# A helical minibinder against ribonuclease VapC

The starting design was a 77-residue, three-helix minibinder set against a largely helical face of ribonuclease VapC from a Verrucomicrobiota bacterium.

Target sequence: MLLLDANVLIYAFRRDLPKHATAKRWLDTKLSADEPVELLVLSELAFLRITTNRRAFAQPSRFEEALRFLDALRCCPIVSELHPGPEHRSIFVRVARDYHLTGNDLSDAFVVAAAIEAGAILASADRGFARFRGLRWIDPLRGE

Starting binder sequence: ASQAELQRALAELRRKMPLKVAMVARVFGMEEAQRTFVGHLRRKLGGLSPEQEEEVRREVRRLAEENAPELDRILAQ

Predicted starting complex, target first:
Amino acid sequence: MLLLDANVLIYAFRRDLPKHATAKRWLDTKLSADEPVELLVLSELAFLRITTNRRAFAQPSRFEEALRFLDALRCCPIVSELHPGPEHRSIFVRVARDYHLTGNDLSDAFVVAAAIEAGAILASADRGFARFRGLRWIDPLRGE
Amino acid sequence: ASQAELQRALAELRRKMPLKVAMVARVFGMEEAQRTFVGHLRRKLGGLSPEQEEEVRREVRRLAEENAPELDRILAQ
């Protein structure tokens, strides 16, 4: 079970990013493979917010274009939505406390807690995820 | 997979997912839609022969092309 972070989606979507081709190939491989692929609403929201934001991109994506990318991803049978379960909040609090996460970093604690609860491998280009004990993490943009 | 199992799975695909097939083909391309839905049927049926995979690719193309006009109308709204 793979949980996709927003940055993997952004790289796979934005053709103008240096790592786009790598991310798109990796994603294409996973969409036809056997391992379940999961999305969090939090990560989909982050994808939509960042790709349409003029402060993030000089030529931001149109909302409908970004939305169609997510819709097409959700049309793939291997893809489903991961919903935080009953233990998510307690895991989230432990991660935030143990790693002293505050402010914008709490989104990372949310994603980490979802991956740990589900027993998922987090796919993210953010090397900061390497620090979390009990998290299985891969960087698809650096190969396997 | 038996041919009977494959034909039932293709019928189900035509009935339940024709616009999803068209959407994947529209946004990710025909080759990706074919790989994705071959992968889906391979998982569902526990394996496909090379001839069965080609049959699935043909069906995916047909579904994507047949449903493209309806998808265009939906996306234009």

On the binder's first helix, Lys20, Met23, Val24 and Val27 lay along the target's Arg68 to Cys76 stretch, while Phe28 reached a hydrophobic patch formed by target Leu31, Phe69, Ala72, Leu73 and Cys76. On the second, Glu32 sat beside target Asp28, Thr36 met target Cys76, Phe37 and His40 rested on target Pro77, and Arg43 hydrogen-bonded to the backbone of target Ala33. The third helix touched target Arg68 through Leu75.

All structures and binding effects here were computed by a model, not measured. Each variant was made from the best design so far, the parent, and compared with it. Residues belong to the binder unless identified as the target's.

## Positions away from the interface

With glycine in place of Pro18, predicted binding was weaker. Neither residue held a steady contact with the target, and Arg43 even gained a salt bridge to target Asp34, so the contacts did not explain the decline.

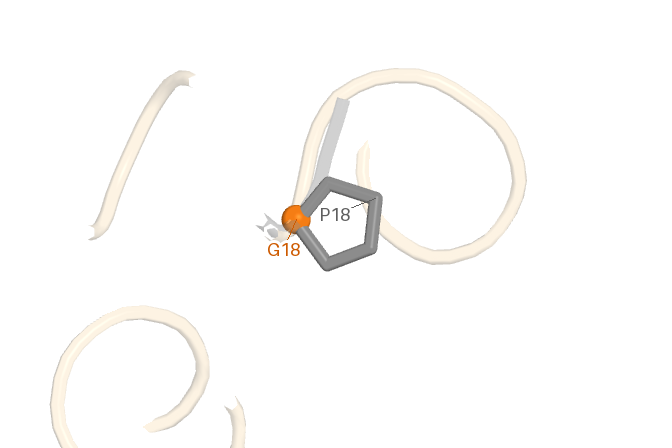
Glycine in place of Pro18, with no target residue near enough to draw; close-ups show old side chains in gray, new ones in orange and target residues in blue. Each close-up shows one of several predicted models, with close polar atoms joined by dashes; the text counts only contacts that most of the models share.

Alanine in place of Glu51 left predicted binding about the same. This third-helix position made no lasting target contact in either form. Elsewhere, Met17 reached target Pro77 and Phe28 lost target Leu31. The starting design remained the parent.

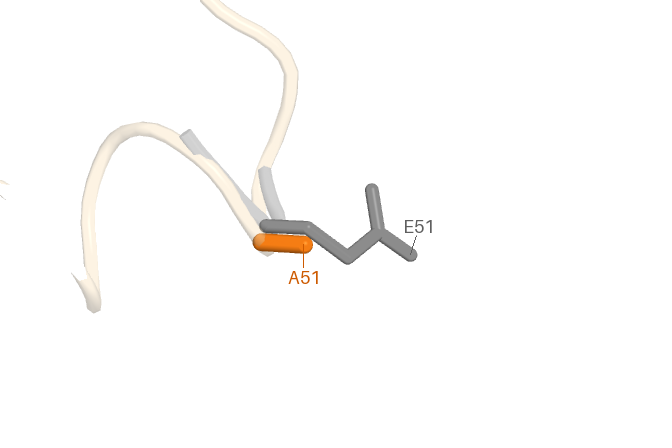
Alanine in place of Glu51, with no target residue close enough to appear.

## Around the target's Pro77 and Ala72

A variant with aspartate in place of Glu32, lysine in place of Phe37 and arginine in place of His40 was expected to be a much weaker binder. The model could not place it reliably. Both rings on target Pro77 had become flexible, charged chains, plausibly poor partners for proline, though no single mutation could be blamed.

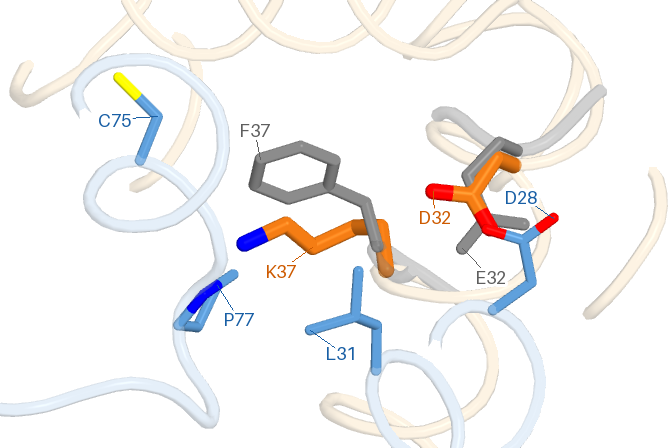
Aspartate in place of Glu32 and lysine in place of Phe37, overlaid on the parent's pose near target Asp28, Leu31, Cys75 and Pro77.

Serine in place of Met23, together with tryptophan in place of Arg43, was predicted to weaken binding greatly. No dependable pose emerged. Serine probably could not span target Arg68, Ala72 and Cys75 as methionine had, and tryptophan may have suited the loop at target Ala33 and Asp34 less well than arginine.

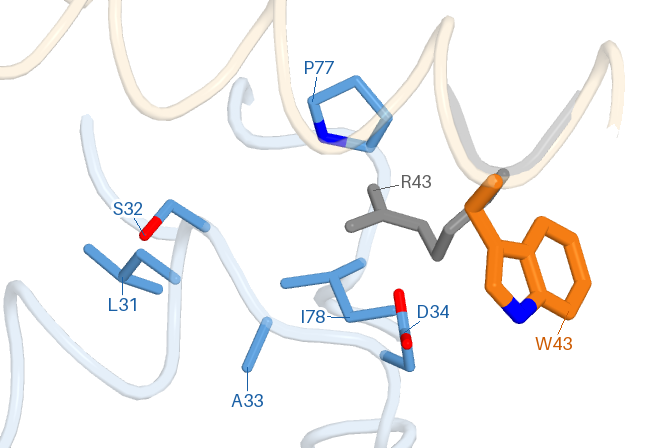
Tryptophan in place of Arg43, overlaid on the parent's pose near target Ala33, Asp34, Pro77 and Ile78.

Combining glycine in place of Pro18 with tryptophan in place of Phe37 made predicted binding stronger. Gly18 again stayed clear of the target, and because it had been unfavorable alone, the gain pointed to Trp37. Its broader ring presumably covered target Pro77 better, although Phe28 lost touch with target Leu31 and Cys76. Both mutations entered the new parent.

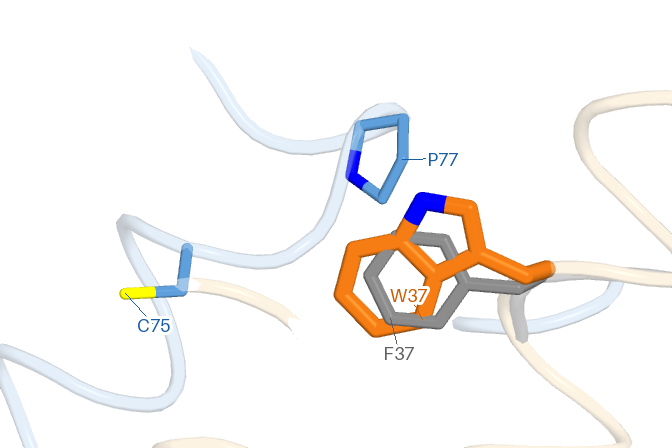
Tryptophan in place of Phe37, beside target Cys75 and Pro77.

With glutamine in place of Met23, glutamate in place of Val24 and aspartate in place of Glu32, the design was far less likely to bind, by the model. Its placement became uncertain. Polar groups had replaced nonpolar ones facing target Ala72, Cys75 and Cys76, where burying them would probably be costly, and position 32 still carried the same charge as target Asp28.

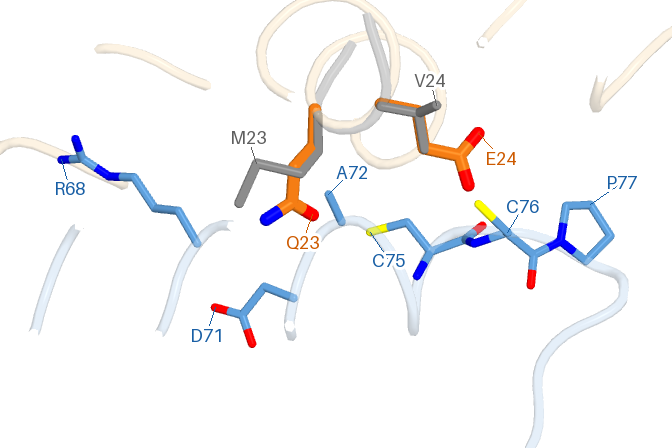
Glutamine in place of Met23 and glutamate in place of Val24, overlaid on the parent's pose near target Arg68, Ala72, Cys75 and Cys76.

Predicted binding was also much weaker with aspartate in place of Val27 and asparagine in place of Glu32. Valine had touched target Arg68 and Ala72, whereas aspartate kept only Ala72, and Arg26 now lay near the like-charged target Arg68. Asn32 did hydrogen-bond to target Asp28, so the carboxylate against a nonpolar surface seemed the likelier problem.

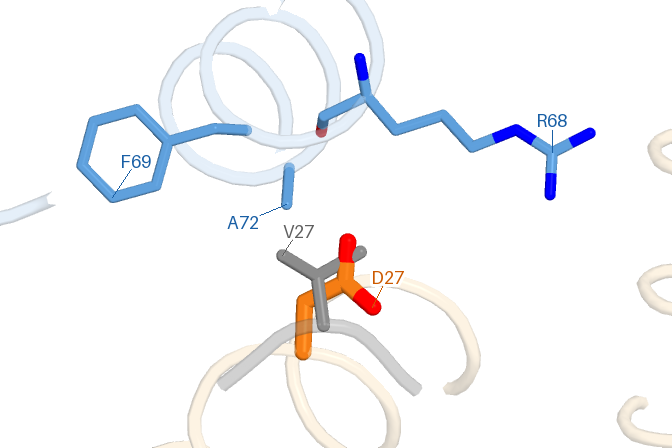
Aspartate in place of Val27, with target Arg68, Phe69 and Ala72.

Glycine in place of Met23, methionine in place of Arg35 and methionine in place of Leu75 together gave a much weaker expected binder. The model settled on no trustworthy arrangement. Arg35 had only grazed target Ser32, and Leu75 had leaned on target Arg68. Glycine removed a well-engaged side chain and tends to destabilize helices, making it the leading suspect, though it was never tested alone.

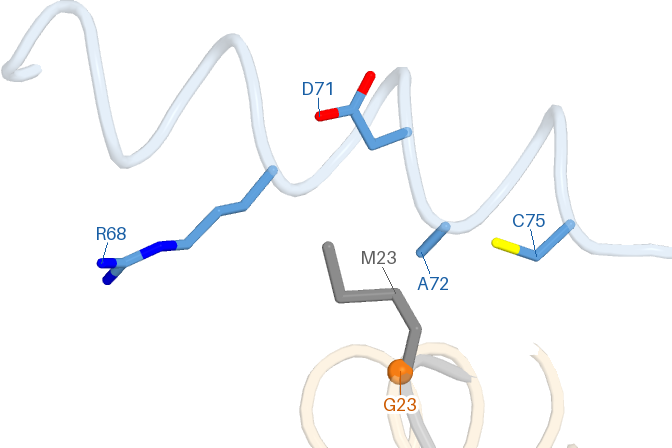
Glycine in place of Met23, overlaid on the parent's pose near target Arg68, Asp71, Ala72 and Cys75.

## Along the binder's second helix and its neighbors

Isoleucine in place of Thr36 was predicted to strengthen binding. Threonine had met only target Cys76, while isoleucine also reached target Leu31 and Pro77. Exchanging a hydroxyl for a larger hydrocarbon group apparently filled the space among these nonpolar residues. This variant became the parent.

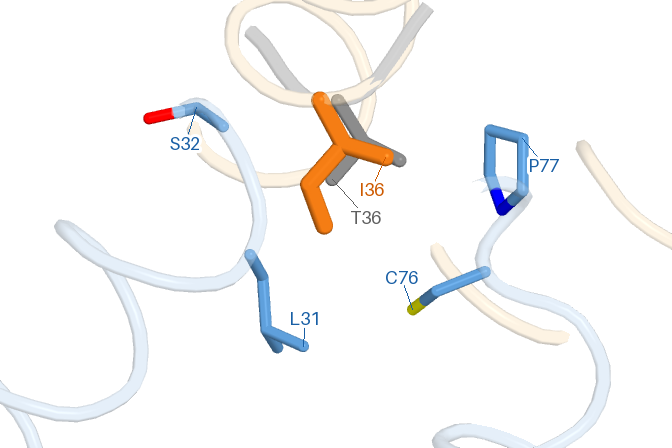
Isoleucine in place of Thr36, among target Leu31, Ser32, Cys76 and Pro77.

Lysine in place of Glu32, paired with methionine in place of His40, made binding less likely, by the model. In this parent, Glu32 had offset its proximity to target Asp28 with a salt bridge to target Lys24. Lysine gave up that bridge and hydrogen-bonded to the backbone of target Asp28. Met40 still touched target Pro77, but Ile36 lost target Cys76 and Arg43 lost target Ile78. Either mutation could have been responsible.

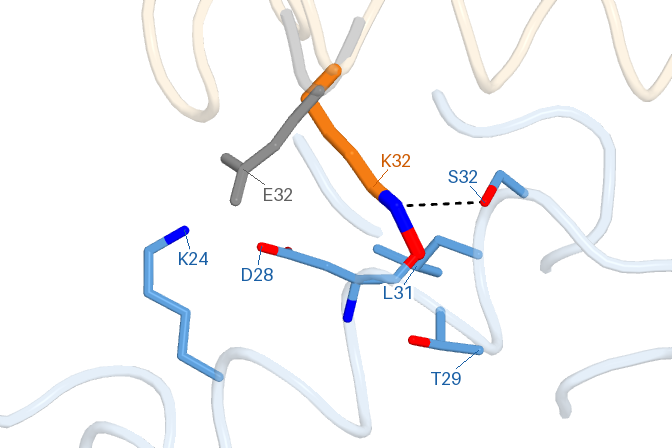
Lysine in place of Glu32, near target Lys24, Asp28, Leu31 and Ser32.

Glutamate in place of Met17, on the first helix, made little difference to predicted binding. Methionine had merely brushed target Pro77 and glutamate made no steady contact, suggesting that little was at stake. The parent was retained.

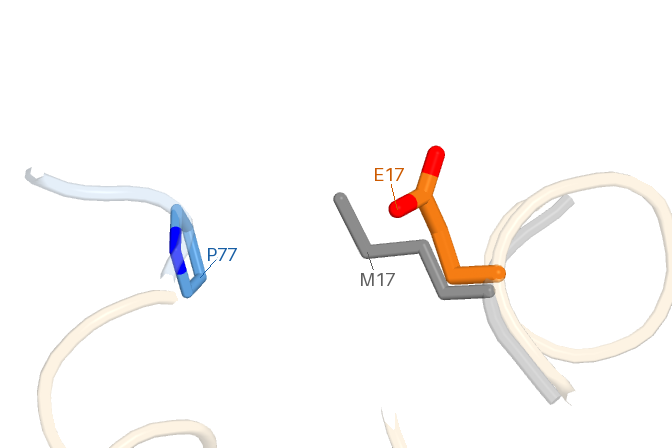
Glutamate in place of Met17, with target Pro77.

A variant carrying isoleucine in place of Val21, glutamine in place of Glu32 and alanine in place of Gly39 was expected to be a stronger binder. Like valine, Ile21 stayed off the target. Gln32 traded the bridge to target Lys24 for a hydrogen bond to the backbone of target Asp28 and removed the charge repulsion there. Ala39, a better helix former than glycine, settled against target Ser32. Ile36 also gained target Ser32 and Arg43 formed a salt bridge with target Asp34, while they lost target Cys76 and Ile78, respectively. The credit could not be divided, and all three mutations were carried forward.

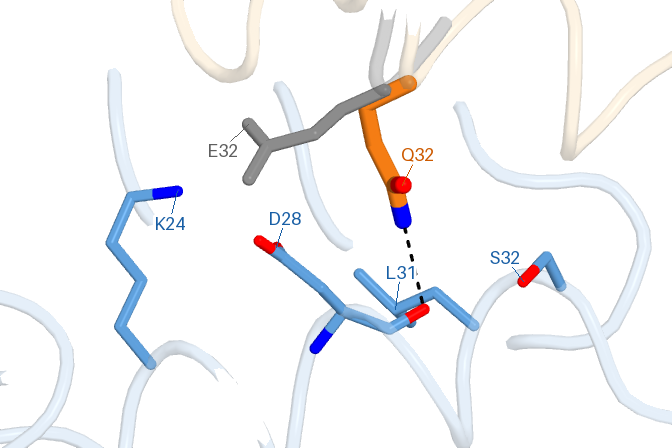
Glutamine in place of Glu32, near target Lys24, Asp28, Leu31 and Ser32.

## The target's Leu31 patch and its surroundings

Tryptophan in place of Phe28 weakened predicted binding. Phenylalanine had nestled among target Leu31, Phe69, Ala72 and Leu73. Tryptophan lost Ala72 and Leu73 and shifted toward target Lys24, Leu27 and Asp28, while Val27 lost target Phe69. The larger ring apparently did not fit the same space.

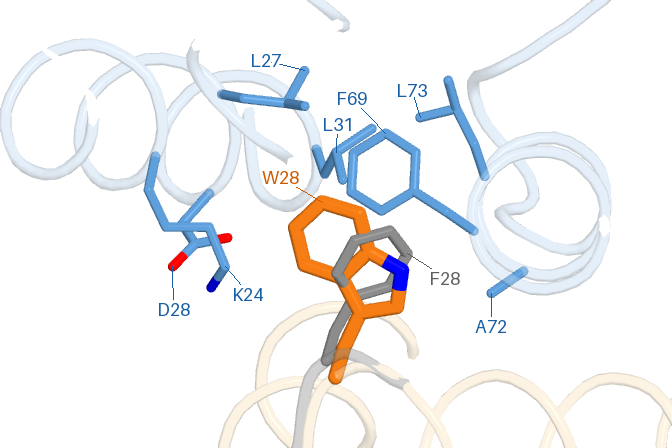
Tryptophan in place of Phe28, with target Lys24, Leu27, Asp28, Leu31, Phe69, Ala72 and Leu73.

With leucine in place of Gln32 and leucine in place of Glu59, predicted binding was essentially unchanged. Leu32 lay against target Asp28 without the hydrogen bond, position 59 remained out of contact, and Arg35 gained a hydrogen bond to target Ser32. The glutamine's bond therefore seemed dispensable or replaceable. Neither mutation was kept.

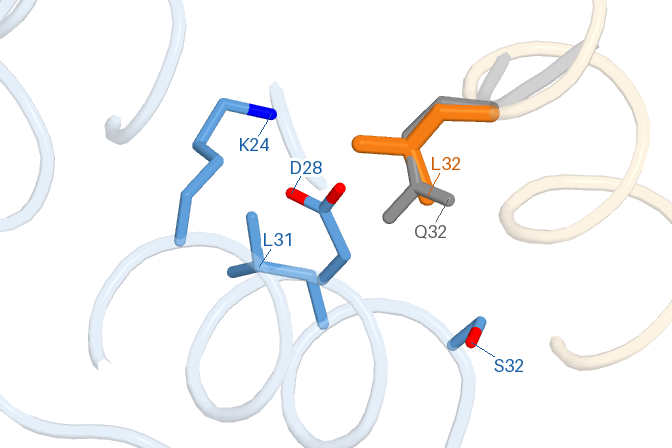
Leucine in place of Gln32, near target Lys24, Asp28, Leu31 and Ser32.

Isoleucine in place of Val27 and phenylalanine in place of Ile36 were together predicted to weaken binding. Ile27 kept valine's partners, target Arg68, Phe69 and Ala72. Phe36 added target Asp28 and Cys76 to isoleucine's contacts, but Gln32 lost its hydrogen bond. The extra bulk may have crowded the interface; touching more residues did not guarantee a better fit.

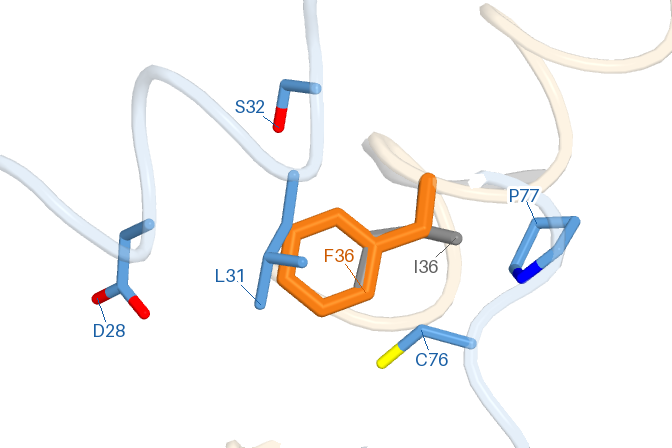
Phenylalanine in place of Ile36, among target Asp28, Leu31, Ser32, Cys76 and Pro77.

The model judged a variant with isoleucine in place of Phe28 and lysine in place of Gln32 less likely to bind. Ile28 retained only target Ala72, and Lys32 touched target Asp28 without a hydrogen bond. The short, branched isoleucine probably left the hydrophobic patch underfilled, although lysine may have contributed.

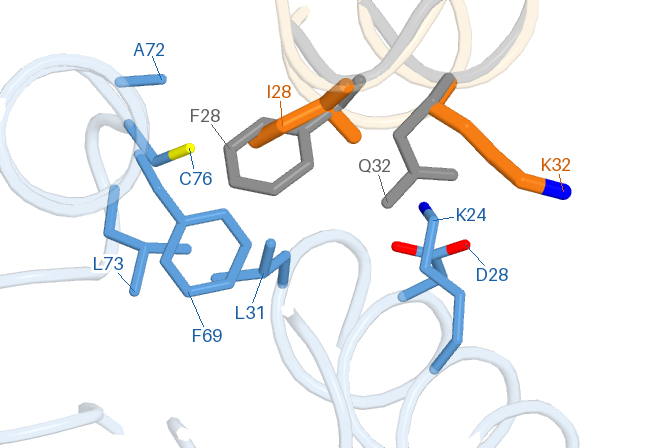
Isoleucine in place of Phe28 and lysine in place of Gln32, near target Asp28, Leu31, Phe69, Ala72 and Leu73.

## The target's Cys75 to Pro77 edge and the adjoining patch

Predicted binding was weaker with alanine in place of Trp37. The methyl group no longer reached target Pro77, supporting the inference that a broad ring against this proline was useful.

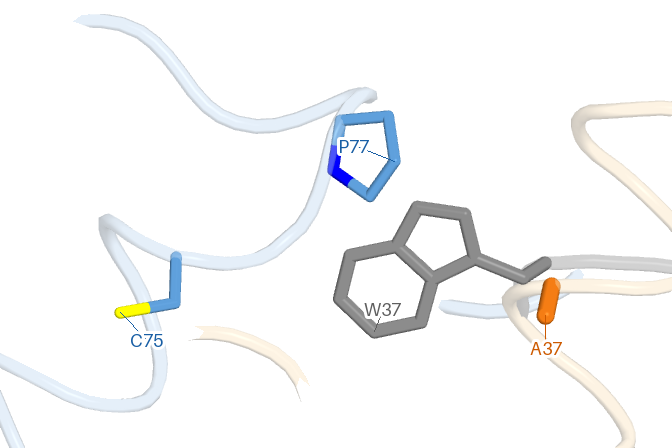
Alanine in place of Trp37, with target Cys75 and Pro77.

Alanine in place of Lys20, isoleucine in place of Phe28 and glycine in place of Trp37 made binding far less likely, by the model. No reliable complex was obtained. Side chains facing target Cys75, the hydrophobic patch and target Pro77 had all shrunk at once, presumably leaving too little to hold the binder.

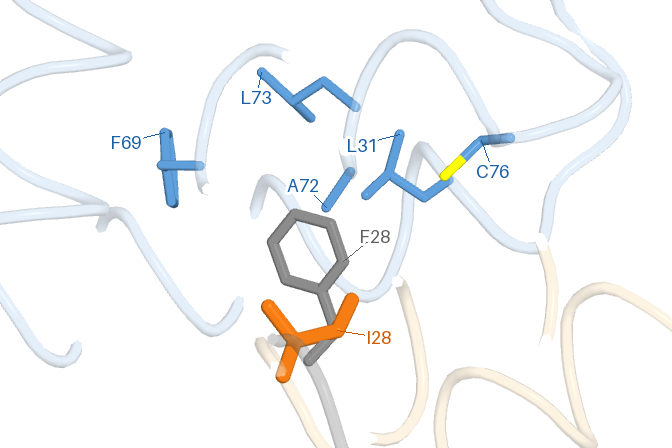
Isoleucine in place of Phe28, overlaid on the parent's pose near target Leu31, Phe69, Ala72, Leu73 and Cys76.

Arginine in place of Lys20, with methionine in place of Phe28, gave about the same predicted binding as the parent. Arg20 kept the contact with target Cys75 and added a hydrogen bond to its backbone. Met28 retained target Leu31, Ala72 and Leu73 and exchanged target Phe69 for Cys76. Flexible methionine seemed able to follow the patch, though arginine might have masked a loss. The parent stood.

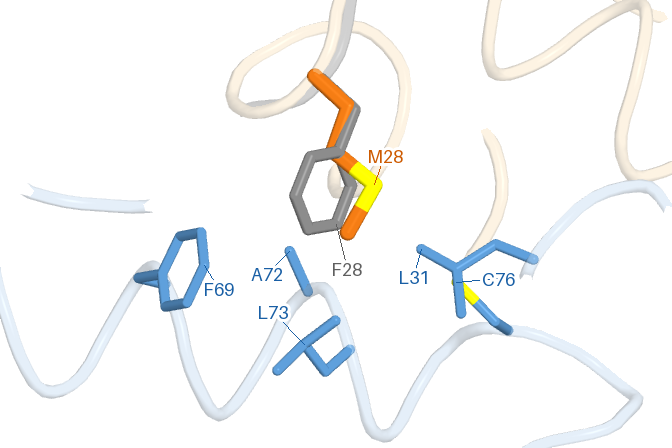
Methionine in place of Phe28, among target Leu31, Phe69, Ala72, Leu73 and Cys76.

## What the target wants from a binder

The best design carried Gly18, Ile21, Gln32, Ile36, Trp37 and Ala39. Its interface was modelled with confidence, and its predicted binding was much stronger than that of the starting design.

Best binder sequence: ASQAELQRALAELRRKMGLKIAMVARVFGMEQAQRIWVAHLRRKLGGLSPEQEEEVRREVRRLAEENAPELDRILAQ

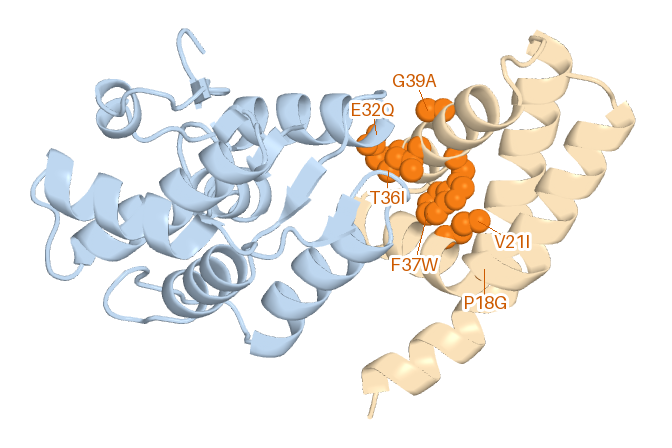
The whole complex, with the target in pale blue, the binder in pale orange and side chains that differ from the start as orange spheres.

The predictions favored a well-fitted nonpolar center. Position 28 suited phenylalanine, or possibly methionine, against target Leu31, Ala72 and Leu73. Position 36 suited isoleucine between target Leu31 and Pro77, and position 37 a broad aromatic ring on target Pro77, with His40 alongside. Met23, Val24 and Val27 covered the surface around target Ala72 and Cys75, and every variant that made any of them polar or removed its side chain fared far worse, though always with other mutations present.

At the rim, the predictions favored a neutral residue at position 32 near the target's oppositely charged Lys24 and Asp28, alanine at 39 against target Ser32, and arginine at 43 beside target Ala33 and Asp34, although none was tested alone. They argued against burying charge in the center, shrinking the side chains at 23, 28 and 37, and adding bulk indiscriminately: tryptophan improved predicted binding on the target's proline but weakened it in the patch that held Phe28.